# Mutations in a nanobody designed against a Rhodobacterales metallophosphoesterase

Target, a metallophosphoesterase from Rhodobacterales: MQKIVVFTDIHFVPEGETIIGLDPAARFAQGLAHAQKHHPDAARIVITGDLTHHGTDPEYRRLQAALADVQIPVSLMLGNHDRRGPFRSVFTDAPQTPEGFV

Starting nanobody (VHH), numbered sequentially like the target: QVQLVESGGGLVQPGGSLRLSCAASGFPLSAYTMNWYRQVPGQGLEWVTSISRRGSTRYADSVKGRFTVSRDNPKSTVSLQMNSLKPEDTGVYYCMAFRRFEPSSRHWGQGTQVTVSS

Predicted starting complex, target first:
Amino acid sequence: MQKIVVFTDIHFVPEGETIIGLDPAARFAQGLAHAQKHHPDAARIVITGDLTHHGTDPEYRRLQAALADVQIPVSLMLGNHDRRGPFRSVFTDAPQTPEGFV
Amino acid sequence: QVQLVESGGGLVQPGGSLRLSCAASGFPLSAYTMNWYRQVPGQGLEWVTSISRRGSTRYADSVKGRFTVSRDNPKSTVSLQMNSLKPEDTGVYYCMAFRRFEPSSRHWGQGTQVTVSS
Repeated sequence: MQKIVVFTDIHFVPEGETIIGLDPAARFAQGLAHAQKHHPDAARIVITGDLTHHGTDPEYRRLQAALADVQIPVSLMLGNHDRRGPFRSVFTDAPQTPEGFV
Repeated sequence: QVQLVESGGGLVQPGGSLRLSCAASGFPLSAYTMNWYRQVPGQGLEWVTSISRRGSTRYADSVKGRFTVSRDNPKSTVSLQMNSLKPEDTGVYYCMAFRRFEPSSRHWGQGTQVTVSS
């Protein structure tokens, strides 16, 4: 049986911005650290829903930085706010048609 | 086929040192994030350290300052230098490799025993 950790609708925004007073990148970083500490044997982390709020290069670069040292393999799935062009220009090492279809 | 083989484990006294090696075959090591985990008696699997494709390192708080991870991509090896060893470092040490966005590429070695005892 595989253990899977799921994050949904992380809604990254450009640095210095918030959504309803909350910094999505900071909240995600806390969740990622918790998952890696308590579930180091997880087979994958799945991030679903909207990865970014505006679908822009800076937002995807910010998410890429948050994942730079990830210790568990990650599947990324795009949501309605995401843009395929900017996503693919930043995440050149992510699969085109993984289990993370959008 | 991808294979990881750990070596360098053994019995050592407290305060001693060991150097573990993880030999990779069947893939270019440079494309992978490499990790060391340990199975400590009476505890679950514990993350020890990671080294990214670009060489960035992270350490668990319990080993920071005592352990150093390194990689030699031309030789397809990852090393773990363990200094100032303590009895609580006793366990089976595993090397693990993955490509961060390809979960099906996660590969484990079979482990090497480290025993720290007087």

All structures and binding outcomes described here come from computation, not from experiment.

Mutant 1. The binder carries lysine in place of Arg100, a CDR3 residue that rests on target Val70, pairs backbones with Val74 and forms a salt bridge with Asp93. The mutant ranks better than the starting design and becomes the parent. Lys100 gives up the salt bridge, keeps the other contacts and adds hydrogen bonds to the target backbone at Leu67 and Ala68. Its ammonium group probably suits the carbonyls exposed at this helix end.

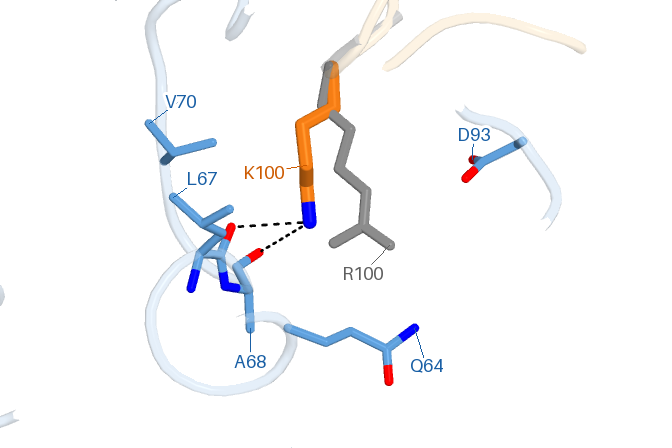
Lysine (orange) in place of binder Arg100 (gray), with target Leu67, Ala68, Val70 and Asp93 in blue. These views use one predicted model apiece and draw its polar contacts as dashes; a bond that most other predictions lack is treated as absent in the text.

Mutant 2. CDR2 takes alanine in place of Ser50 and lysine in place of Arg53, and CDR3 takes alanine in place of Pro103 and tyrosine in place of Arg106. Ser50 and Arg53 graze target Gln71 and Asp93, respectively; Pro103 meets target Arg44; and Arg106 touches target Pro73 and hydrogen-bonds to the backbone of Pro40 and Ala42. Computed binding goes down steeply, and the parent is kept. The complex cannot be modelled reliably, so the effects of the mutations are unresolved.

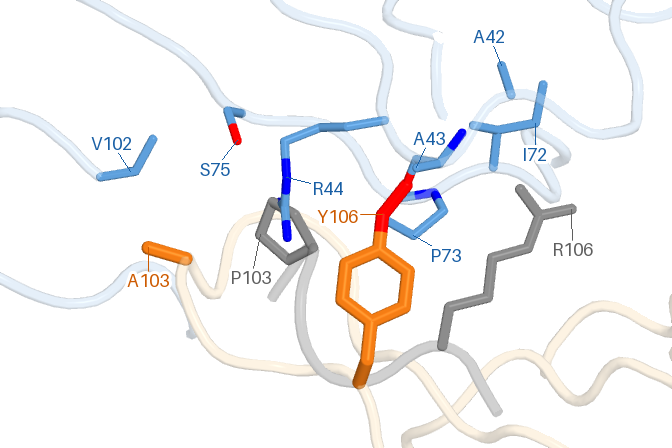
Tyrosine in place of binder Arg106 and alanine in place of Pro103, near target Ala42, Arg44 and Pro73.

Mutant 3. Leucine stands in place of Phe98, whose ring in CDR3 lies along target Gln71, Ile72 and Pro73. This mutant scores below the parent and is dropped. Leu98 no longer reaches target Ile72, and binder Pro103 leaves target Arg44, although binder Arg106 gains a hydrogen bond to the target backbone at Gln71. A broad ring appears to cover this loop better than a branched aliphatic group.

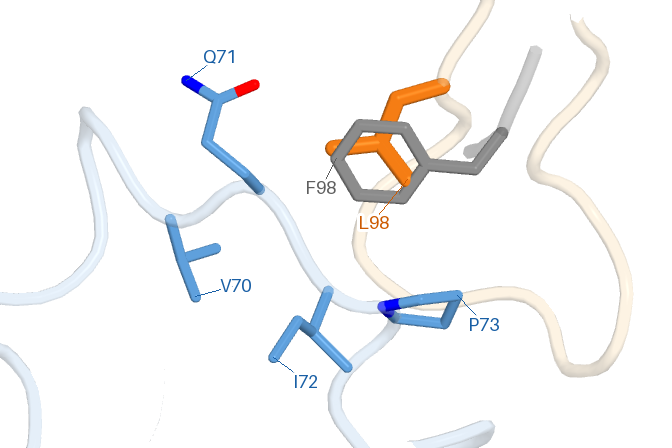
Leucine in place of binder Phe98, beside target Gln71, Ile72 and Pro73.

Mutant 4. The sole mutation is tyrosine in place of Arg106, the CDR3 residue that contacts target Pro73 and the backbone of Pro40 and Ala42. The design ranks far lower and is discarded. No dependable pose emerges, so this mutation alone could account for mutant 2. Tyrosine presumably cannot replace a flexible, positively charged donor among backbone carbonyls.

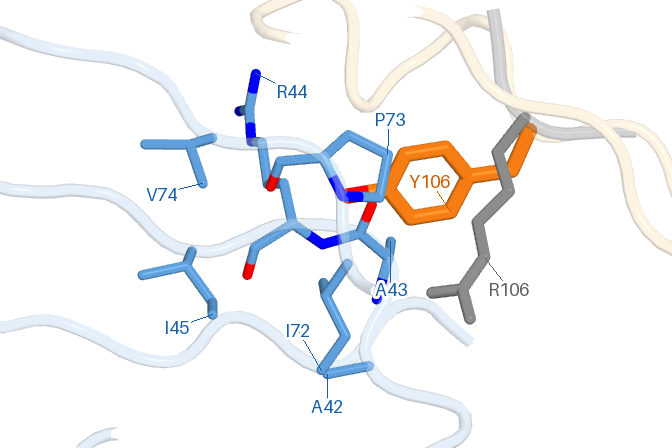
Tyrosine in place of binder Arg106, overlaid on the parent's pose near target Ala42, Ala43, Arg44 and Pro73.

Mutant 5. CDR3 receives tyrosine in place of Glu102, which only brushes target Pro73. Computed binding goes up, and the mutation is carried forward. Tyr102 lies against target Pro95. Aromatic rings pack well on proline, and removing a negative charge near target Asp93 may also help.

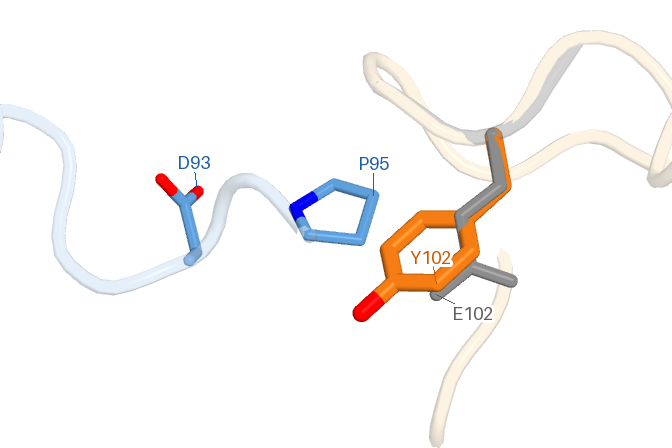
Tyrosine in place of binder Glu102, with target Asp93 and Pro95.

Mutant 6. Leucine is put in place of Phe101, a CDR3 residue surrounded by target Leu67, Val74, Leu76, Phe91, Asp93 and Ala94. The result is expected to be a much weaker binder, and the parent stays. The prediction settles on no clear binding mode. Leucine is probably too small, and the wrong shape, to fill this largely hydrophobic pocket.

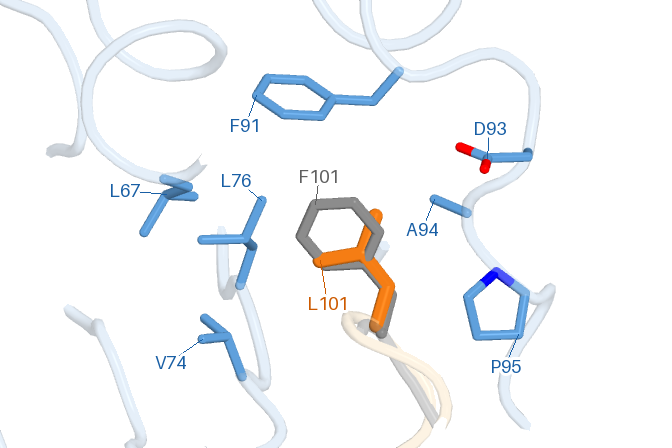
Leucine in place of binder Phe101, among target Leu67, Val74, Leu76 and Phe91.

Mutant 7. CDR2 has threonine in place of Arg54, which makes no persistent contact with the target. The ranking is essentially unchanged, and the parent keeps its arginine. Thr54 also has no steady partner, which likely explains the indifference in this pose.

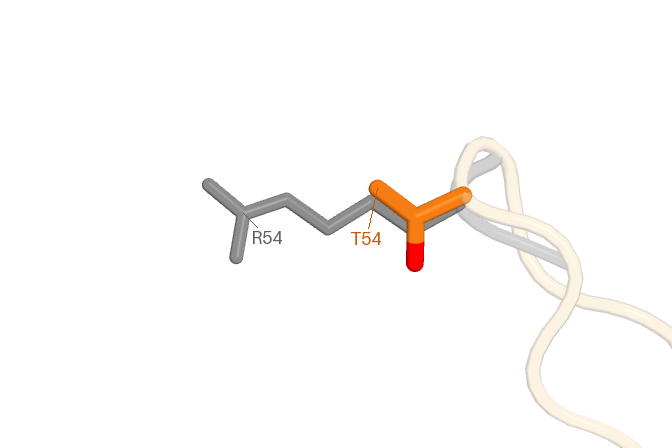
Threonine in place of binder Arg54, with no target residue near enough to draw.

Mutant 8. Glycine in place of Ser52 is combined with isoleucine in place of Ser56; neither CDR2 serine touches the target consistently. The pair scores above the parent and is adopted. The binder shifts, with Ile56 resting on target Asp69 and making a backbone hydrogen bond to Gln71, which binder Gly52 skims. Binder Thr33 reaches target Gln71, binder Arg54 forms a salt bridge with target Asp69, and framework Trp47 moves from target Gln71 to Pro40. Binder Tyr37 and Arg58 lose contacts with target Pro40 and Asp69, respectively. Added bulk at 56 and extra room at 52 may seat CDR2 more closely, but their contributions cannot be separated.

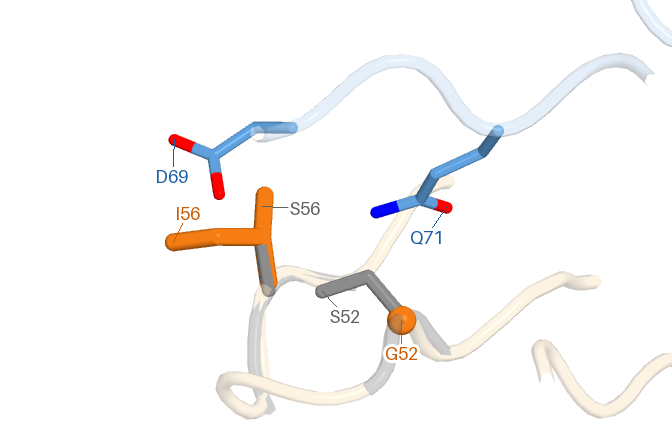
Isoleucine in place of binder Ser56 and glycine in place of Ser52, near target Asp69 and Gln71, with the earlier binder overlaid on the new pose.

Mutant 9. Phenylalanine goes in place of Ser50, a CDR2 residue now lying against target Gln71. The mutant ranks worse and is set aside. Phe50 contacts target Asp69 and Gln71, but the pose moves again. Binder Asn35 and Arg58 gain contacts, while those just acquired by binder Thr33, Trp47 and Arg54 disappear. The large ring seems to push the binder out of a more favorable position.

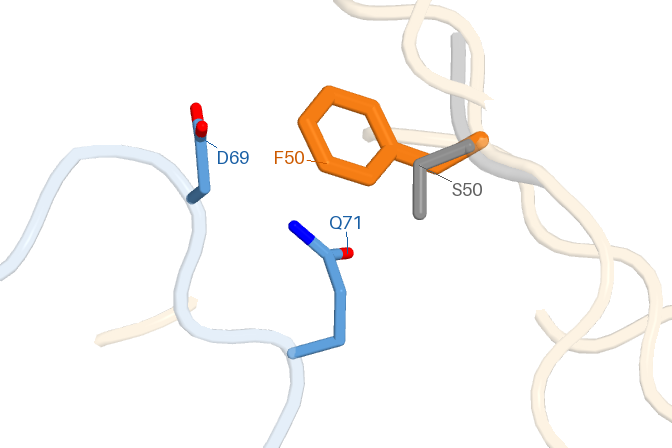
Phenylalanine in place of binder Ser50, near target Asp69 and Gln71, with the earlier binder overlaid on the new pose.

Mutant 10. The binder has alanine in place of Gly52, methionine in place of Ile56, glutamine in place of Lys100 and tyrosine in place of Phe101. The CDR2 pair borders target Asp69 and Gln71, Lys100 engages target Leu67, Val70 and Val74, and Phe101 fills the hydrophobic pocket. This combination scores far below the parent, which is retained. Ala52 and Met56 both meet target Asp69 and Gln71, and Tyr101 stays in the pocket. Gln100 hydrogen-bonds to the target backbone at Val70, Ile72 and Val74 but leaves Leu67. Losing the charge at the helix end is a plausible cost, though no mutation is isolated.

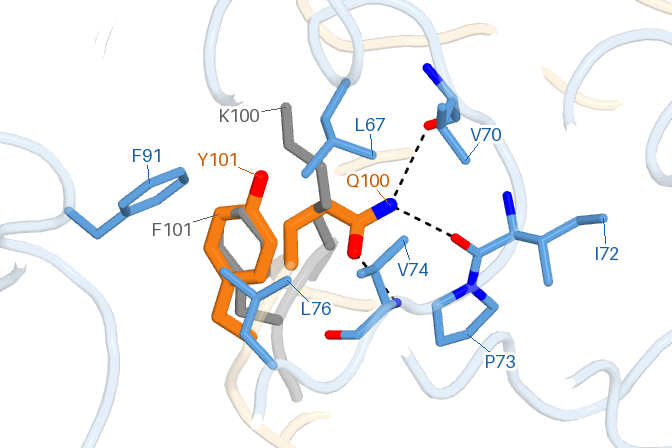
Tyrosine in place of binder Phe101 and glutamine in place of Lys100, with target Leu67, Val70, Ile72, Val74 and Phe91.

Mutant 11. Tyrosine is introduced in place of Ile56, the CDR2 residue that touches target Asp69 and has a backbone hydrogen bond to Gln71. Computed binding goes down, so isoleucine stays. Tyr56 preserves both interactions and binder Pro103 picks up target Pro73; the contacts do not explain the decline.

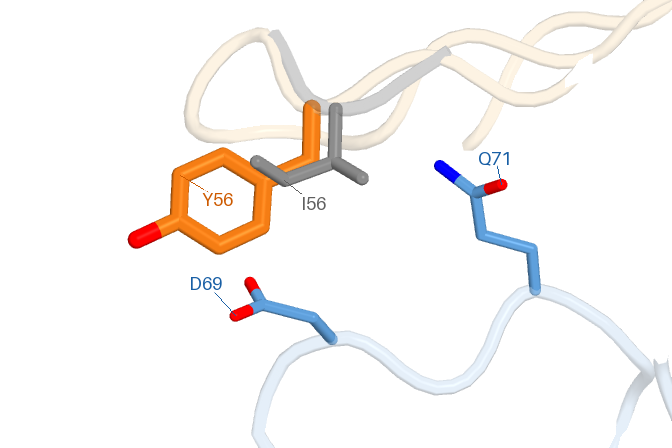
Tyrosine in place of binder Ile56, beside target Asp69 and Gln71.

Mutant 12. Mutations span the three CDRs: isoleucine in place of Thr33, glutamine in place of Thr57, tyrosine in place of Phe101 and lysine in place of Arg106. Thr33 and, marginally, Thr57 touch target Gln71, Phe101 occupies the pocket, and Arg106 now rests on target Ala43. The mutant ranks higher and becomes the parent. Ile33, Gln57 and Tyr101 keep their predecessors' partners, while Lys106 hydrogen-bonds to the target backbone at Ala43 and binder Ser50 to target Gln71. These bonds may outweigh the packing lost by binder Phe98 on target Gln71 and by binder Lys100 on target Val70, but no single mutation can be credited. Tyrosine at 101 is evidently tolerated here.

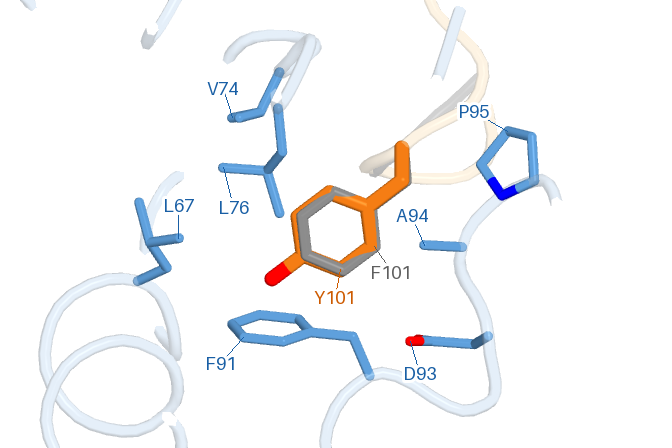
Tyrosine in place of binder Phe101, among target Leu67, Val74, Leu76, Phe91 and Asp93.

Mutant 13. The binder takes threonine in place of Ser50, threonine in place of Phe98, methionine in place of Tyr101 and arginine in place of Tyr102. In that order, the original residues contact target Gln71, the Ile72–Pro73 segment, the pocket and Pro95. A far weaker binder is predicted, and none of the mutations is kept. Thr50 lacks the hydrogen bond to target Gln71, Thr98 misses target Ile72, and Met101 misses target Leu67. New salt bridges from binder Arg102 and Arg99 to target Asp93 apparently fail to offset these losses.

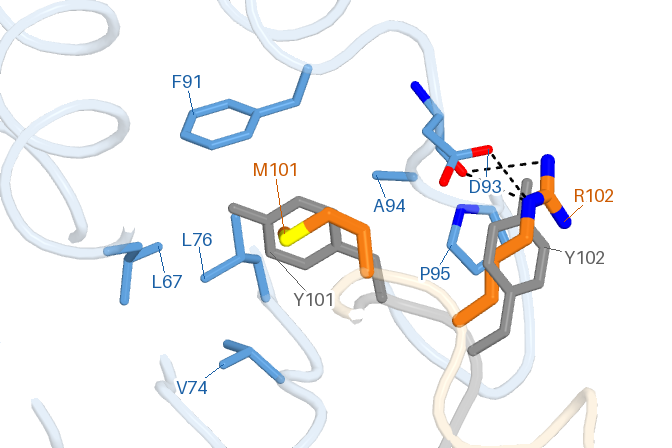
Methionine in place of binder Tyr101 and arginine in place of Tyr102, with target Leu67, Phe91, Asp93 and Pro95.

Mutant 14. This design has valine in place of Ile33, glutamine in place of Ile51, phenylalanine in place of Tyr101 and leucine in place of Tyr102. Both isoleucines meet target Gln71, Ile51 only faintly, while the tyrosines engage the pocket and target Pro95. It ranks much worse than the parent and is not pursued. The replacements keep most contacts, but Phe101 loses target Asp93, and the hydrogen bonds from binder Ser50 and Ser104 to target Gln71 and Arg44, respectively, vanish. Since earlier parents carry Phe101, the other mutations are the likelier causes.

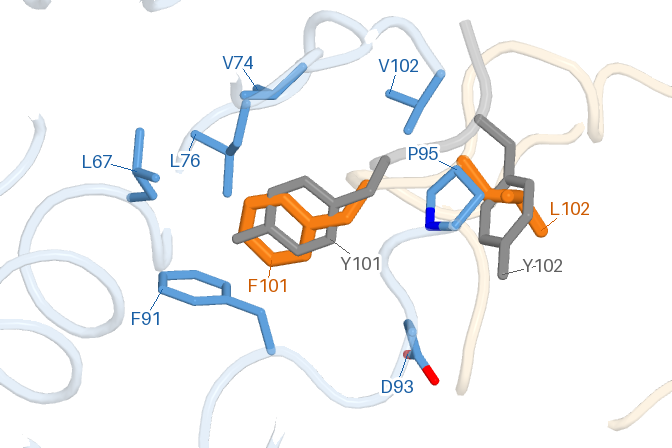
Phenylalanine in place of binder Tyr101 and leucine in place of Tyr102, with target Val74, Phe91, Asp93 and Pro95.

Mutant 15. Tyrosine in place of Ile33 accompanies phenylalanine in place of Lys100. In the parent, Ile33 leans on target Gln71, and Lys100 hydrogen-bonds to the target backbone at Leu67, Ala68 and Val74. Computed binding falls sharply, leaving the parent unchanged. The mutant cannot be placed on the target with confidence. Phenylalanine offers the helix end no side-chain donor, and tyrosine may crowd target Gln71; either could be responsible.

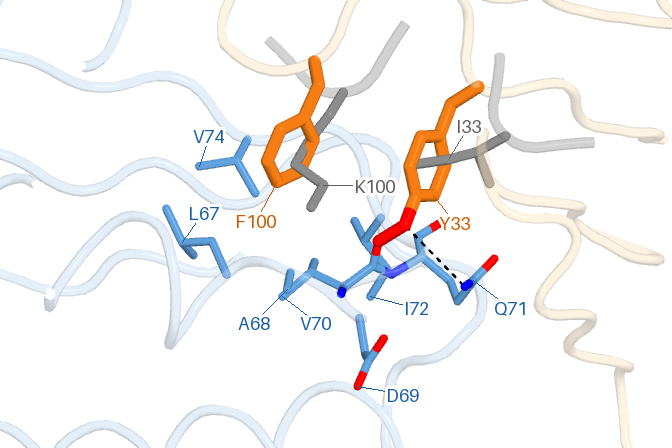
Phenylalanine in place of binder Lys100 and tyrosine in place of Ile33, near target Leu67, Ala68, Gln71 and Val74.

Mutant 16. CDR3 carries leucine in place of Pro103, which sits against target Arg44 and Val74. The mutant scores far below the parent, and proline is retained. Leu103 keeps only target Arg44, which loses its hydrogen bond with binder Ser104. The size of the drop suggests that proline's rigid ring also holds the loop in shape.

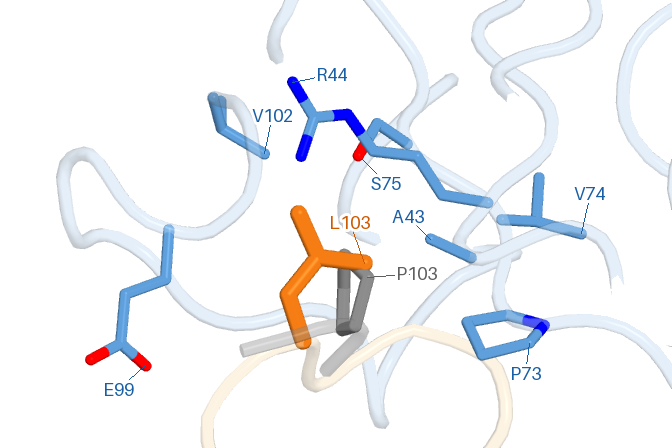
Leucine in place of binder Pro103, with target Arg44, Pro73, Val74 and Ser75.

Mutant 17. CDR2 receives alanine in place of Ile51 and lysine in place of Arg58, and CDR3 receives tryptophan in place of Tyr101 and isoleucine in place of Pro103. Ile51 grazes target Gln71, Arg58 contacts target Gln36 and Gln71, Tyr101 fills the pocket, and Pro103 meets target Arg44 and Val74. The set ranks far lower and is rejected. No trustworthy pose is obtained. Removing the proline is a likely contributor, given mutant 16, and tryptophan may be too large for the pocket.

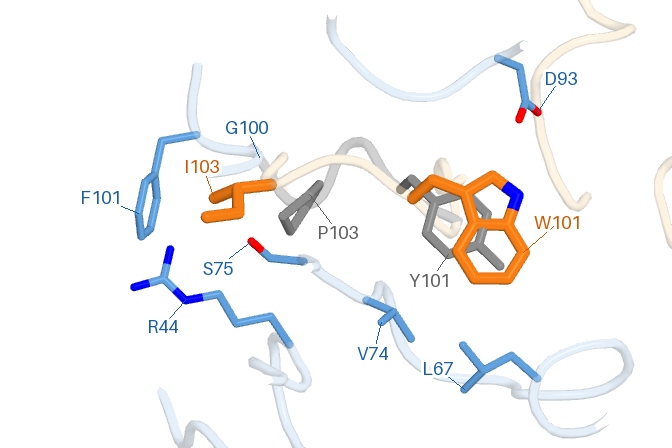
Tryptophan in place of binder Tyr101 and isoleucine in place of Pro103, near target Arg44, Leu67, Val74 and Asp93.

Mutant 18. Asparagine appears in place of Tyr102, the CDR3 ring that covers target Pro95. This mutant is expected to be a weaker binder and is not adopted. Asn102 still touches target Pro95, and binder Lys100 and Pro103 gain contacts, but binder Tyr101 parts from target Asp93 and binder Ser104 loses its bond to target Arg44. A small amide probably covers the proline less well than an aromatic ring.

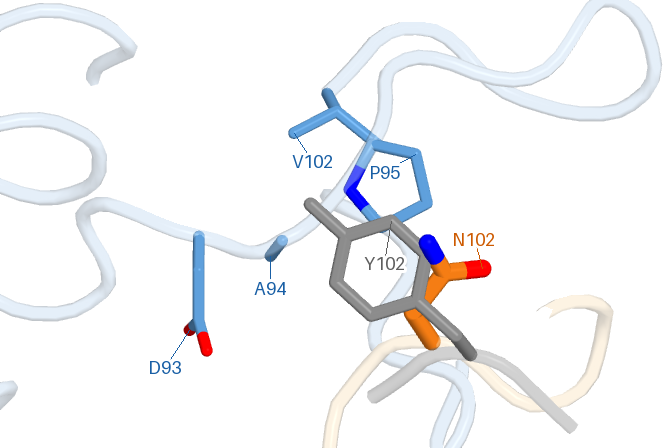
Asparagine in place of binder Tyr102, beside target Asp93, Ala94 and Pro95.

The best design overall is mutant 12, which ranks far better than the start and has a confidently predicted interface. It differs from the starting nanobody by Ile33, Gly52, Ile56, Gln57, Lys100, Tyr101, Tyr102 and Lys106.

Final nanobody: QVQLVESGGGLVQPGGSLRLSCAASGFPLSAYIMNWYRQVPGQGLEWVTSIGRRGIQRYADSVKGRFTVSRDNPKSTVSLQMNSLKPEDTGVYYCMAFRKYYPSSKHWGQGTQVTVSS

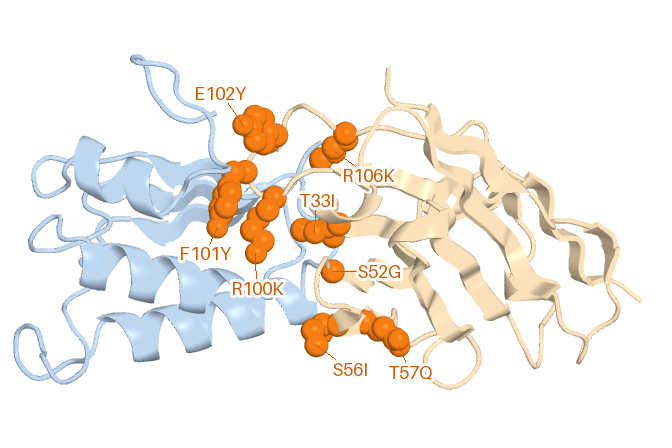
The final complex, with the target pale blue, the binder pale orange and side chains that differ from the start as orange spheres.

The predictions favor a binder anchored through CDR3. They prefer phenylalanine or tyrosine at 101, in the pocket lined by target Leu67, Val74, Leu76 and Phe91, supported by phenylalanine at 98 over target Ile72 and Pro73, tyrosine at 102 on target Pro95, and proline at 103 against target Arg44. Flexible cations suit the exposed target backbone: lysine at binder position 100, and lysine or arginine at 106. Around target Asp69 and Gln71, the favored combination is small residues at binder positions 50 and 52, isoleucines at 33 and 56, and arginine at 54.

The single mutations most strongly disfavored are leucine at 101 or 103 and tyrosine at 106. Leucine at 98, asparagine at 102 and aromatic rings at 50 or 56 also lower predicted binding, even though each adds contacts somewhere in the interface.